User: The target is a muconolactone isomerase domain-containing protein from Flammeovirga, with this sequence: MKFIVEIILPEVLDQELIDLLPSQYQEIGEMMNEGIISSFMLSDNAQRAWITIDATSEEEVDNILAAFKLYDFVDMKIMELSIAEMASPTVPTFSLN

The starting design is an 87-residue minibinder: PSEAERRRNAVFLFRSFHPVLARIIRSPKMSDAVVDRALEVQEDLVEELGEDIEALGDSEENAALVRRMREEVEELREEVEERERRR

Computed backbone of the complex, before any changes:
């Protein structure tokens, strides 16, 4: 099954949250390499992010999210997807333009 | 991991945090201490990523990527300095 998770950062960030964001992003990147997280999307102002997770249940998704460094700092909303399709790029999707 | 994968991960880390810094710099609700810390974190990240990319090999693709990341952070540093002059 595939789930989408909306992650909402607080409007005002403190130093504690700022300090952990790079390591949280690194962990997300590692989960993407492992196939646990299948996509990552970030709003232009970086206040919202969306990740898609391949899991057998919402309970499994909850367990993954509870281990996130950001867990206690952000709001998270989980929704199961019936359809999730993406175009398959022939090159890596991350680049500086 | 492959060279391409490591380069992709570096771009991902930079692209994920850079907009956060930009939001913080532009927010009147953020103190100068918070803004300064966010810039410091991003500058440290770019230096670490630059070293990681340079360790992959001496190619124009890698050099251009590192140059671009450093240029974007320098633009934000200038923005922080301008913000703090307005106080």
């Amino acid at each position: 099954m595939k789930f989408i998770v909306e992650i909402i950062l607080p409007e005002v960030l403190d130093q504690e949250l700022i300090d952990l964001l790079p390591s949280q992003y690194q962990e997300i990147g590692e989960m993407m390499n492992e196939g646990i997280i299948s996509s990552f999307m970030l709003s232009d102002n970086a206040q919202r992010a969306w990740i898609t997770i391949d899991a057998t249940s919402e309970e499994e998704v909850d367990n993954i999210l509870a281990a996130f460094k950001l867990y206690d700092f952000v709001d998270m909303k989980i929704m199961e997807l019936s359809i999730a399709e993406m175009a398959s790029p022939t090159v890596p999707t991350f680049s500086l333009n | 991991p492959s060279e391409a994968e490591r380069r992709r991960n570096a771009v991902f880390l930079f692209r994920s945090f850079h907009p956060v810094l930009a939001r913080i710099i532009r927010s009147p609700k953020m103190s100068d201490a918070v803004v300064d810390r966010a810039l410091e974190v991003q500058e440290d990240l770019v230096e670490e990523l630059g070293e990681d990319i340079e360790a992959l090999g001496d190619s124009e693709e890698n050099a251009a990527l590192v140059r671009r990341m450093r240029e974007e952070v320098e633009e934000l540093r200038e923005e922080v300095e301008e913000r703090e002059r307005r106080r």

Where do they meet?

Model: All structures and binding outcomes here are computed, not measured. The binder's first two helices lie against a helical stretch of the target, from Gln15 to Asn33, with binder Phe12 and Phe17 both touching target Tyr25. The loop between those binder helices meets target Glu11, Val12 and Leu13, while the third helix reaches target Leu96. Each mutation changes the binder and is compared with the reference, the best design so far.

User: Does Arg15Thr/Ser16Val/Lys29Tyr favour or disfavour binding?

Model: It strongly disfavours predicted binding. Val16 touches target Tyr25 and Phe40 but lacks the hydrogen bond serine makes with Tyr25. Tyr29 gives up lysine's salt bridge to target Glu11 and its contact with Val12. Position 15 is peripheral either way. The lost polar contacts may matter, but their effects can't be separated.

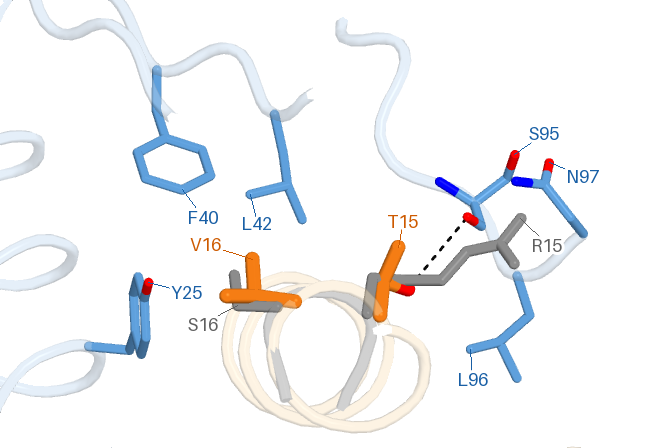
Ser16Val and Arg15Thr near target Tyr25, Phe40 and Leu96, with old side chains gray, new ones orange and target residues blue. These views use one predicted model apiece and draw its polar contacts as dashes; the discussion ignores those that don't recur across predictions.

User: Would swapping in Arg37Lys/Arg68Glu be an upgrade?

Model: No, a predicted downgrade. Lys37 keeps arginine's contact with target Gln15 and salt bridge to Asp19. Glu68 loses touch with target Leu96, and binder Lys29 slips off target Val12. That casts suspicion on position 68 without isolating it.

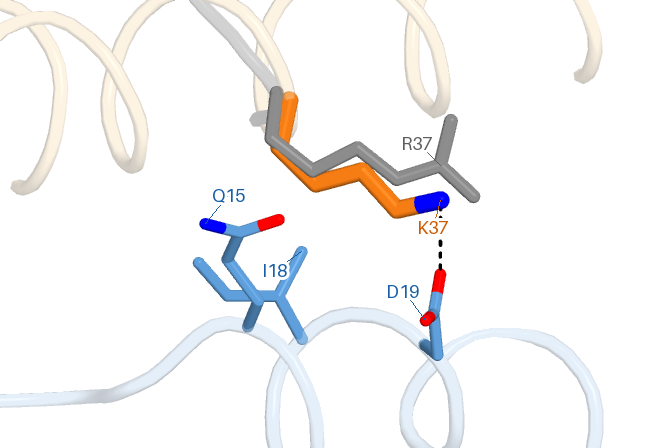
Arg37Lys beside target Gln15, Ile18 and Asp19.

User: Does Asn9Leu/Leu13Val weaken or strengthen the binder's grip?

Model: It strengthens the predicted grip, and this design becomes the reference. Asn9 only grazes target Asn33, whereas leucine settles against Gln26 and Gly29, where glycine's lack of a side chain plausibly leaves room. Val13 keeps leucine's contacts with target Tyr25 and Gln26. Binder Val41 and Leu45 also gain contacts, with target Ile18 and Pro22 respectively.

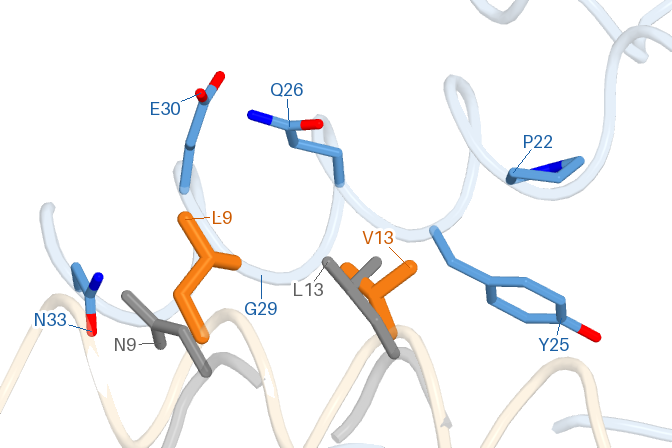
Leu13Val and Asn9Leu beside target Tyr25, Gln26, Gly29 and Asn33.

User: Does Val13Ala hurt binding?

Model: Yes, it is predicted to hurt. Valine rests against target Tyr25 and Gln26, which alanine hardly reaches. A lone methyl group seems too small to fill this space.

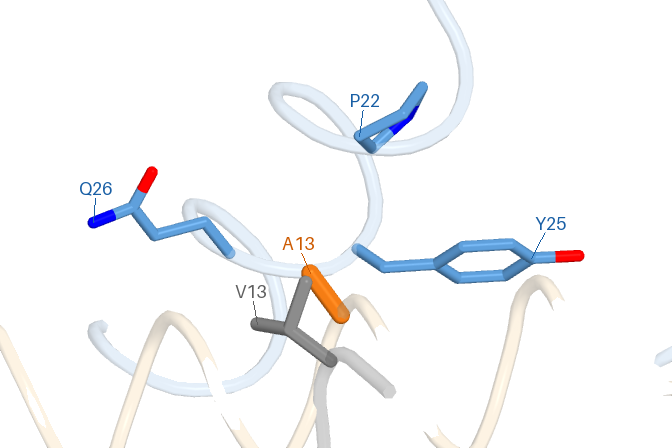
Val13Ala next to target Pro22, Tyr25 and Gln26.

User: Would one expect Met30Gln to bind less well than the reference?

Model: No, better binding is expected, so it is carried forward. Glutamine retains methionine's contacts with target Val12 and Leu13 and adds a hydrogen bond to the Leu13 backbone. An amide of similar length probably suits this loop's exposed backbone.

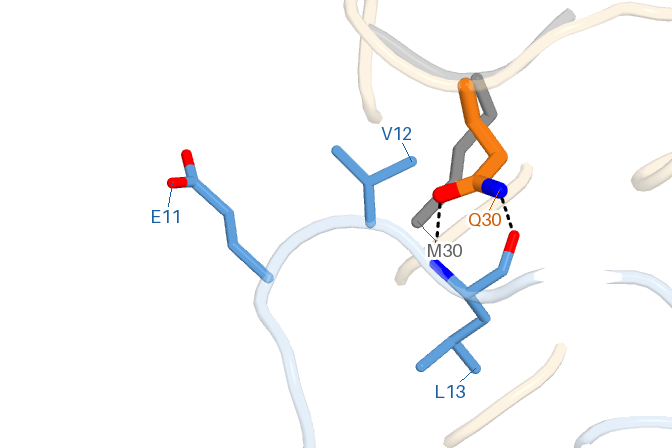
Met30Gln beside target Glu11, Val12 and Leu13.

User: How does Val13Phe/Leu39Ile affect binding?

Model: It strongly disfavours binding in the prediction. Phe13 still meets target Tyr25 and Gln26, but binder Glu5, Leu9 and Phe12 lose contact with target Asn33, Gln26 and Gly29 respectively, despite gains elsewhere. The ring may crowd this end of the helix. Position 39 stays off the interface, though an indirect effect is possible.

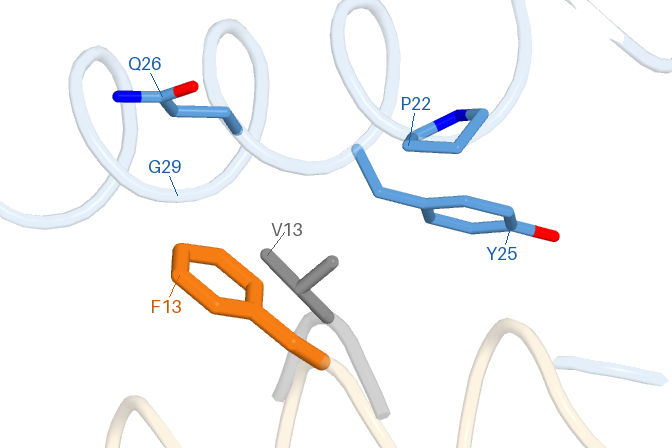
Val13Phe among target Pro22, Tyr25, Gln26 and Gly29.

User: Suppose Pro19Ala/Leu45Trp goes in. Is that an upgrade?

Model: Yes, a predicted upgrade, and the new reference. Leu45 touches only target Pro22, while tryptophan's broad ring extends to Ser23 and Gln26 too. Ala19 loosens proline's contact with target Leu42, but alanine generally suits a helix better. Either change could contribute.

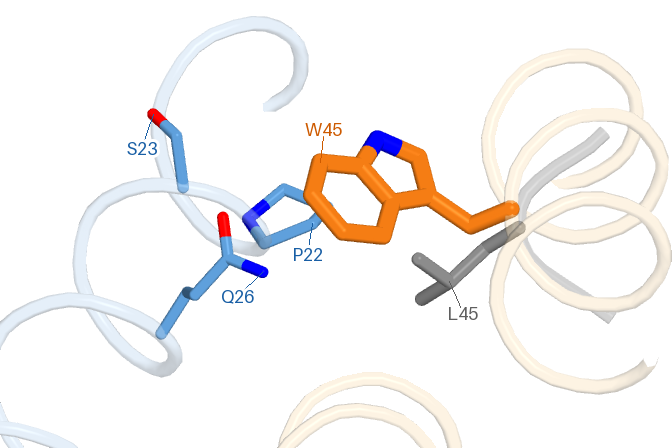
Leu45Trp against target Pro22, Ser23 and Gln26.

User: Is the predicted grip weaker or stronger with Glu5Gly/Leu65Ser?

Model: Weaker, by prediction. Gly5 loses glutamate's contact with target Asn33, and Ser65 loses leucine's with target Leu96. Both shrink side chains at the interface's edges, and glycine may also loosen the helix.

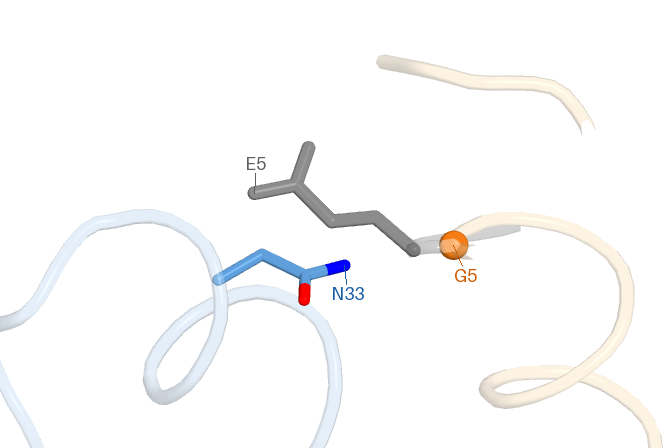
Glu5Gly near target Asn33.

User: Is Glu5His/Val13Phe/Arg23Tyr harmful to binding?

Model: Yes, predicted binding suffers badly. His5 gains a hydrogen bond to target Asn33, but Tyr23 loses arginine's hydrogen bonds to the backbone of target Glu11 and Asn45. Phe13 trades target Pro22 for Gly29, while binder Phe12 loses Tyr25 and Gly29. Crowding by Phe13 would fit both designs containing it, though neither tests it alone.

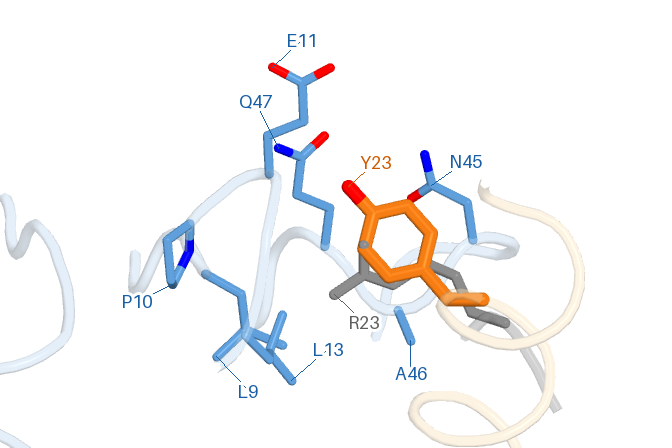
Arg23Tyr near target Glu11, Asn45 and Gln47.

User: Is Leu9Asn/Val11Ala expected to bind less well than the reference?

Model: Yes, much weaker binding is predicted. Asn9 leaves target Gln26 and Gly29 for Met32 and a hydrogen bond to Asn33. Ala11 loses valine's contact with target Phe94, and binder Phe12 pulls away from target Tyr25, Ile28 and Gly29. The new hydrogen bond apparently cannot replace so much nonpolar packing.

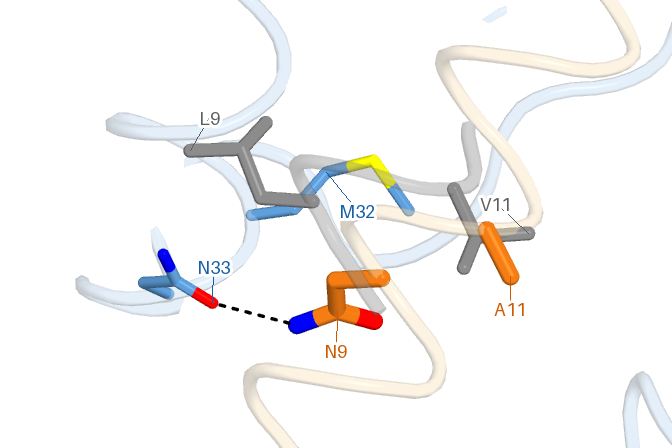
Leu9Asn and Val11Ala, with the old binder laid onto the new pose and target Met32 and Asn33 drawn.

User: Does Pro1Met/Ser27Asn/Val34Met favour or disfavour binding?

Model: It favours predicted binding, and all three mutations are kept. Asn27 forms a hydrogen bond to the backbone of target Glu11, where serine has no lasting contact. The longer Met34 extends valine's contact with target Asp14 to Gln15 and Ile18. Met1 merely brushes target Asn33, so the other two are likelier contributors.

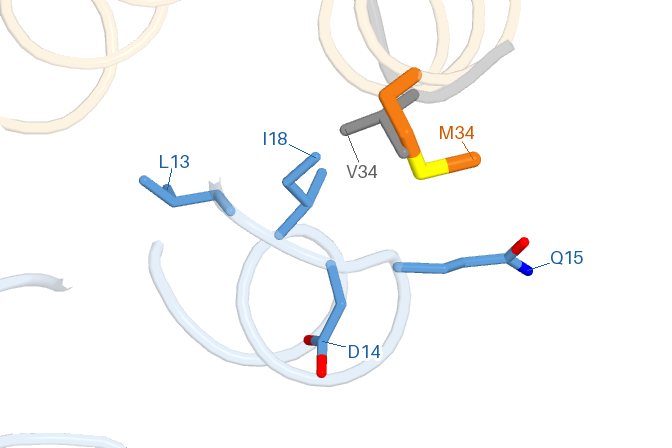
Val34Met beside target Asp14, Gln15 and Ile18.

User: Would Phe17Val/Val20Ile be an upgrade?

Model: No, a computed downgrade. Val17 touches the same target residues as phenylalanine, Leu21, Pro22 and Tyr25, and Ile20 adds target Leu9 and Leu21 to valine's Tyr25. Valine may cover the patch less fully than a ring, and some contacts earlier in the binder's helix fade, but the contacts alone don't settle the cause.

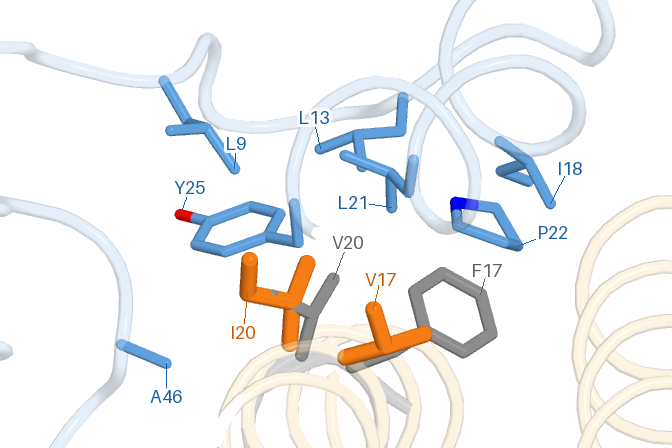
Val20Ile and Phe17Val near target Leu9, Leu21, Pro22 and Tyr25.

User: What does Glu5Asp/Arg23Met/Lys29Glu do to the grip?

Model: The predicted grip is essentially unchanged, so the reference stays. Asp5 still meets target Asn33. Met23 touches target Asn45 and Gln47 but loses arginine's hydrogen bonds to the Pro10 and Glu11 backbone, and Glu29 loses the salt bridge to target Glu11. These polar contacts appear dispensable here, perhaps because water competes for them.

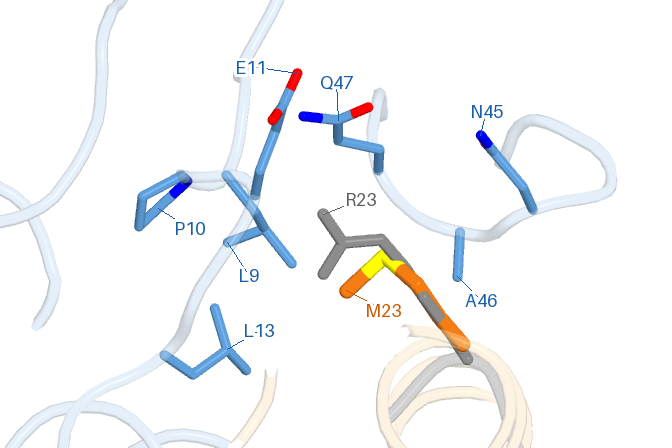
Arg23Met near target Pro10, Glu11, Asn45 and Gln47.

User: Does Leu9Phe/Gln30Lys hurt binding?

Model: Yes, severely in the prediction, which cannot place the binder reliably, so the new contacts are unknown. Phenylalanine might be too bulky for leucine's place against target Gln26 and Gly29, or lysine might fail to reproduce glutamine's hydrogen bond to target Leu13. Both are conjecture.

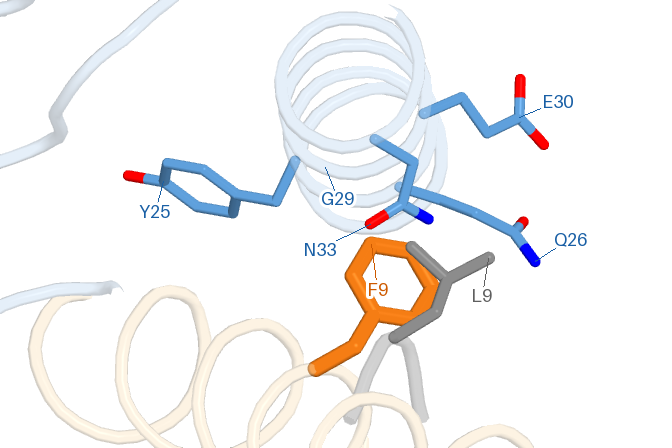
Leu9Phe with target Tyr25, Gln26, Gly29 and Asn33.

User: Is Ser16Ala/Arg37Phe predicted to bind less well than the reference?

Model: No, comparable binding is predicted, and the reference stands. Ala16 touches target Tyr25, as serine does in this reference, where it makes no hydrogen bond. Phe37 gives up the salt bridge to target Asp19 but lies against Gln15, Ile18 and Asp19, which may compensate.

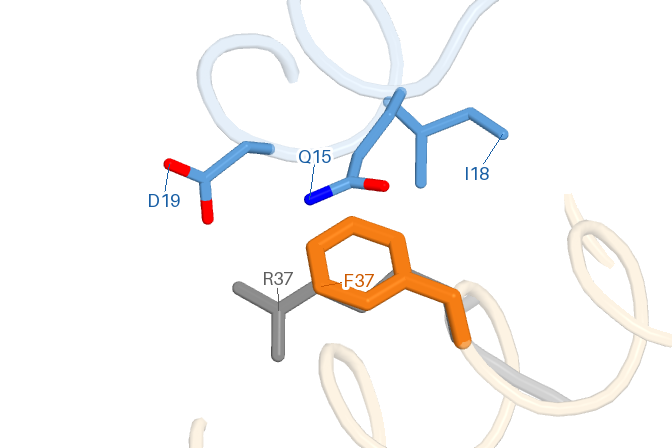
Arg37Phe against target Gln15, Ile18 and Asp19.

User: Does Arg37Glu on its own favour or disfavour binding?

Model: Neither, according to the prediction, so it isn't kept. Glutamate retains the contact with target Gln15 but replaces the salt bridge with a like charge near Asp19. Tolerance of that reversal suggests the bridge contributes little.

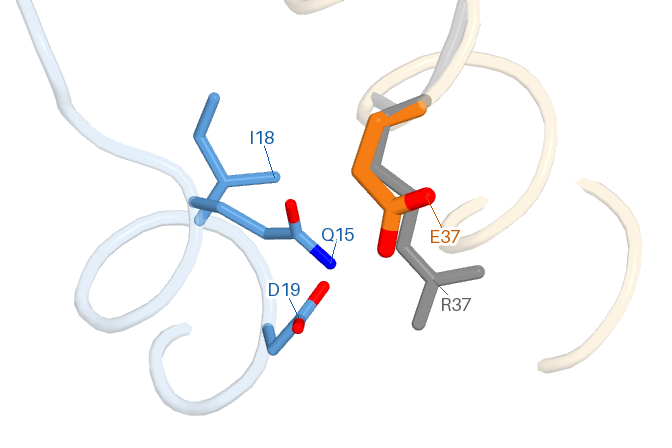
Arg37Glu beside target Gln15, Ile18 and Asp19.

User: Suppose Phe17Gln/Arg37Glu is swapped in. Is that an upgrade?

Model: No, a large predicted downgrade. Glu37 again sits near target Asp19, and since that mutation alone changes little, Phe17Gln is the likely cause. Glutamine keeps only target Pro22, losing Leu21 and Tyr25. A polar amide seems a poor substitute for a ring on this hydrophobic patch.

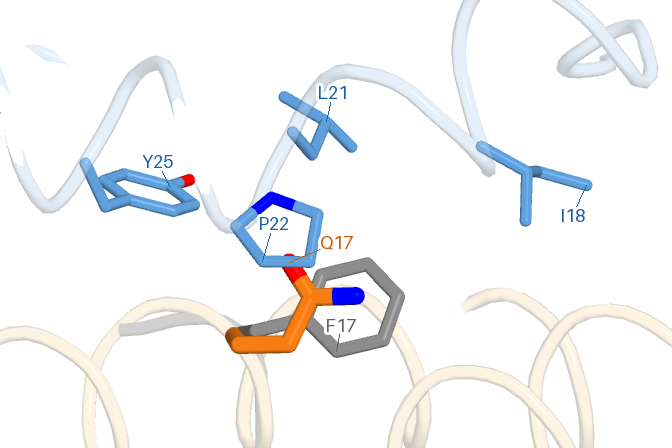
Phe17Gln near target Ile18, Leu21, Pro22 and Tyr25.

User: Which design is best overall?

Model: The one carrying Pro1Met/Asn9Leu/Leu13Val/Pro19Ala/Ser27Asn/Met30Gln/Val34Met/Leu45Trp. It is predicted to bind far better than the start, with a confidently modelled interface. Its sequence is: MSEAERRRLAVFVFRSFHAVLARIIRNPKQSDAMVDRALEVQEDWVEELGEDIEALGDSEENAALVRRMREEVEELREEVEERERRR

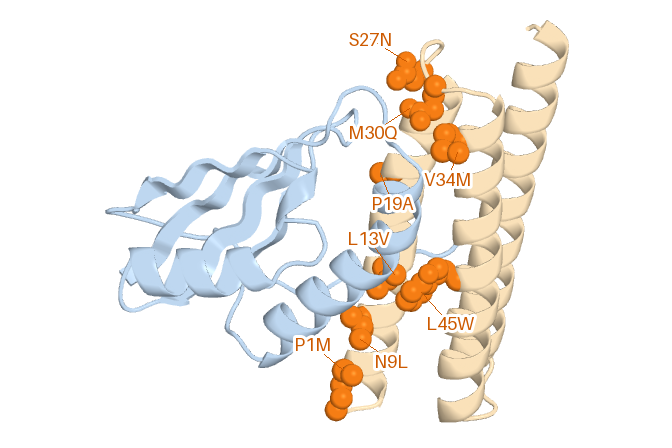
The whole final complex, with the target pale blue, the binder pale orange and side chains that differ from the start as orange spheres.

User: What does this target want from a binder?

Model: The predictions favour well-fitted nonpolar side chains along the target helix around Tyr25. Binder Phe17 covers target Leu21, Pro22 and Tyr25, while Phe12, never itself mutated, spans Tyr25, Ile28, Gly29, Met32 and Phe40. Medium-sized aliphatic residues suit binder positions 9 and 13, with leucine and valine in the best design. Trp45 and Met34 broaden the contact, and Val11 meets target Phe94, though none of these is tested alone.

Along the target loop, the predictions favour amides that reach its backbone: binder Gln30 to target Leu13 and, less certainly, Asn27 to Glu11. Charge matters less, since binder position 37 tolerates reversal, and Arg23 and Lys29 can be replaced together with little predicted change.

The predictions argue against alanine at binder position 13 and a polar residue at 17. On the evidence of combined mutations, also be wary of phenylalanine at 9 or 13, valine at 16 or 17, and trimming side chains that reach target Asn33, Phe94 and Leu96.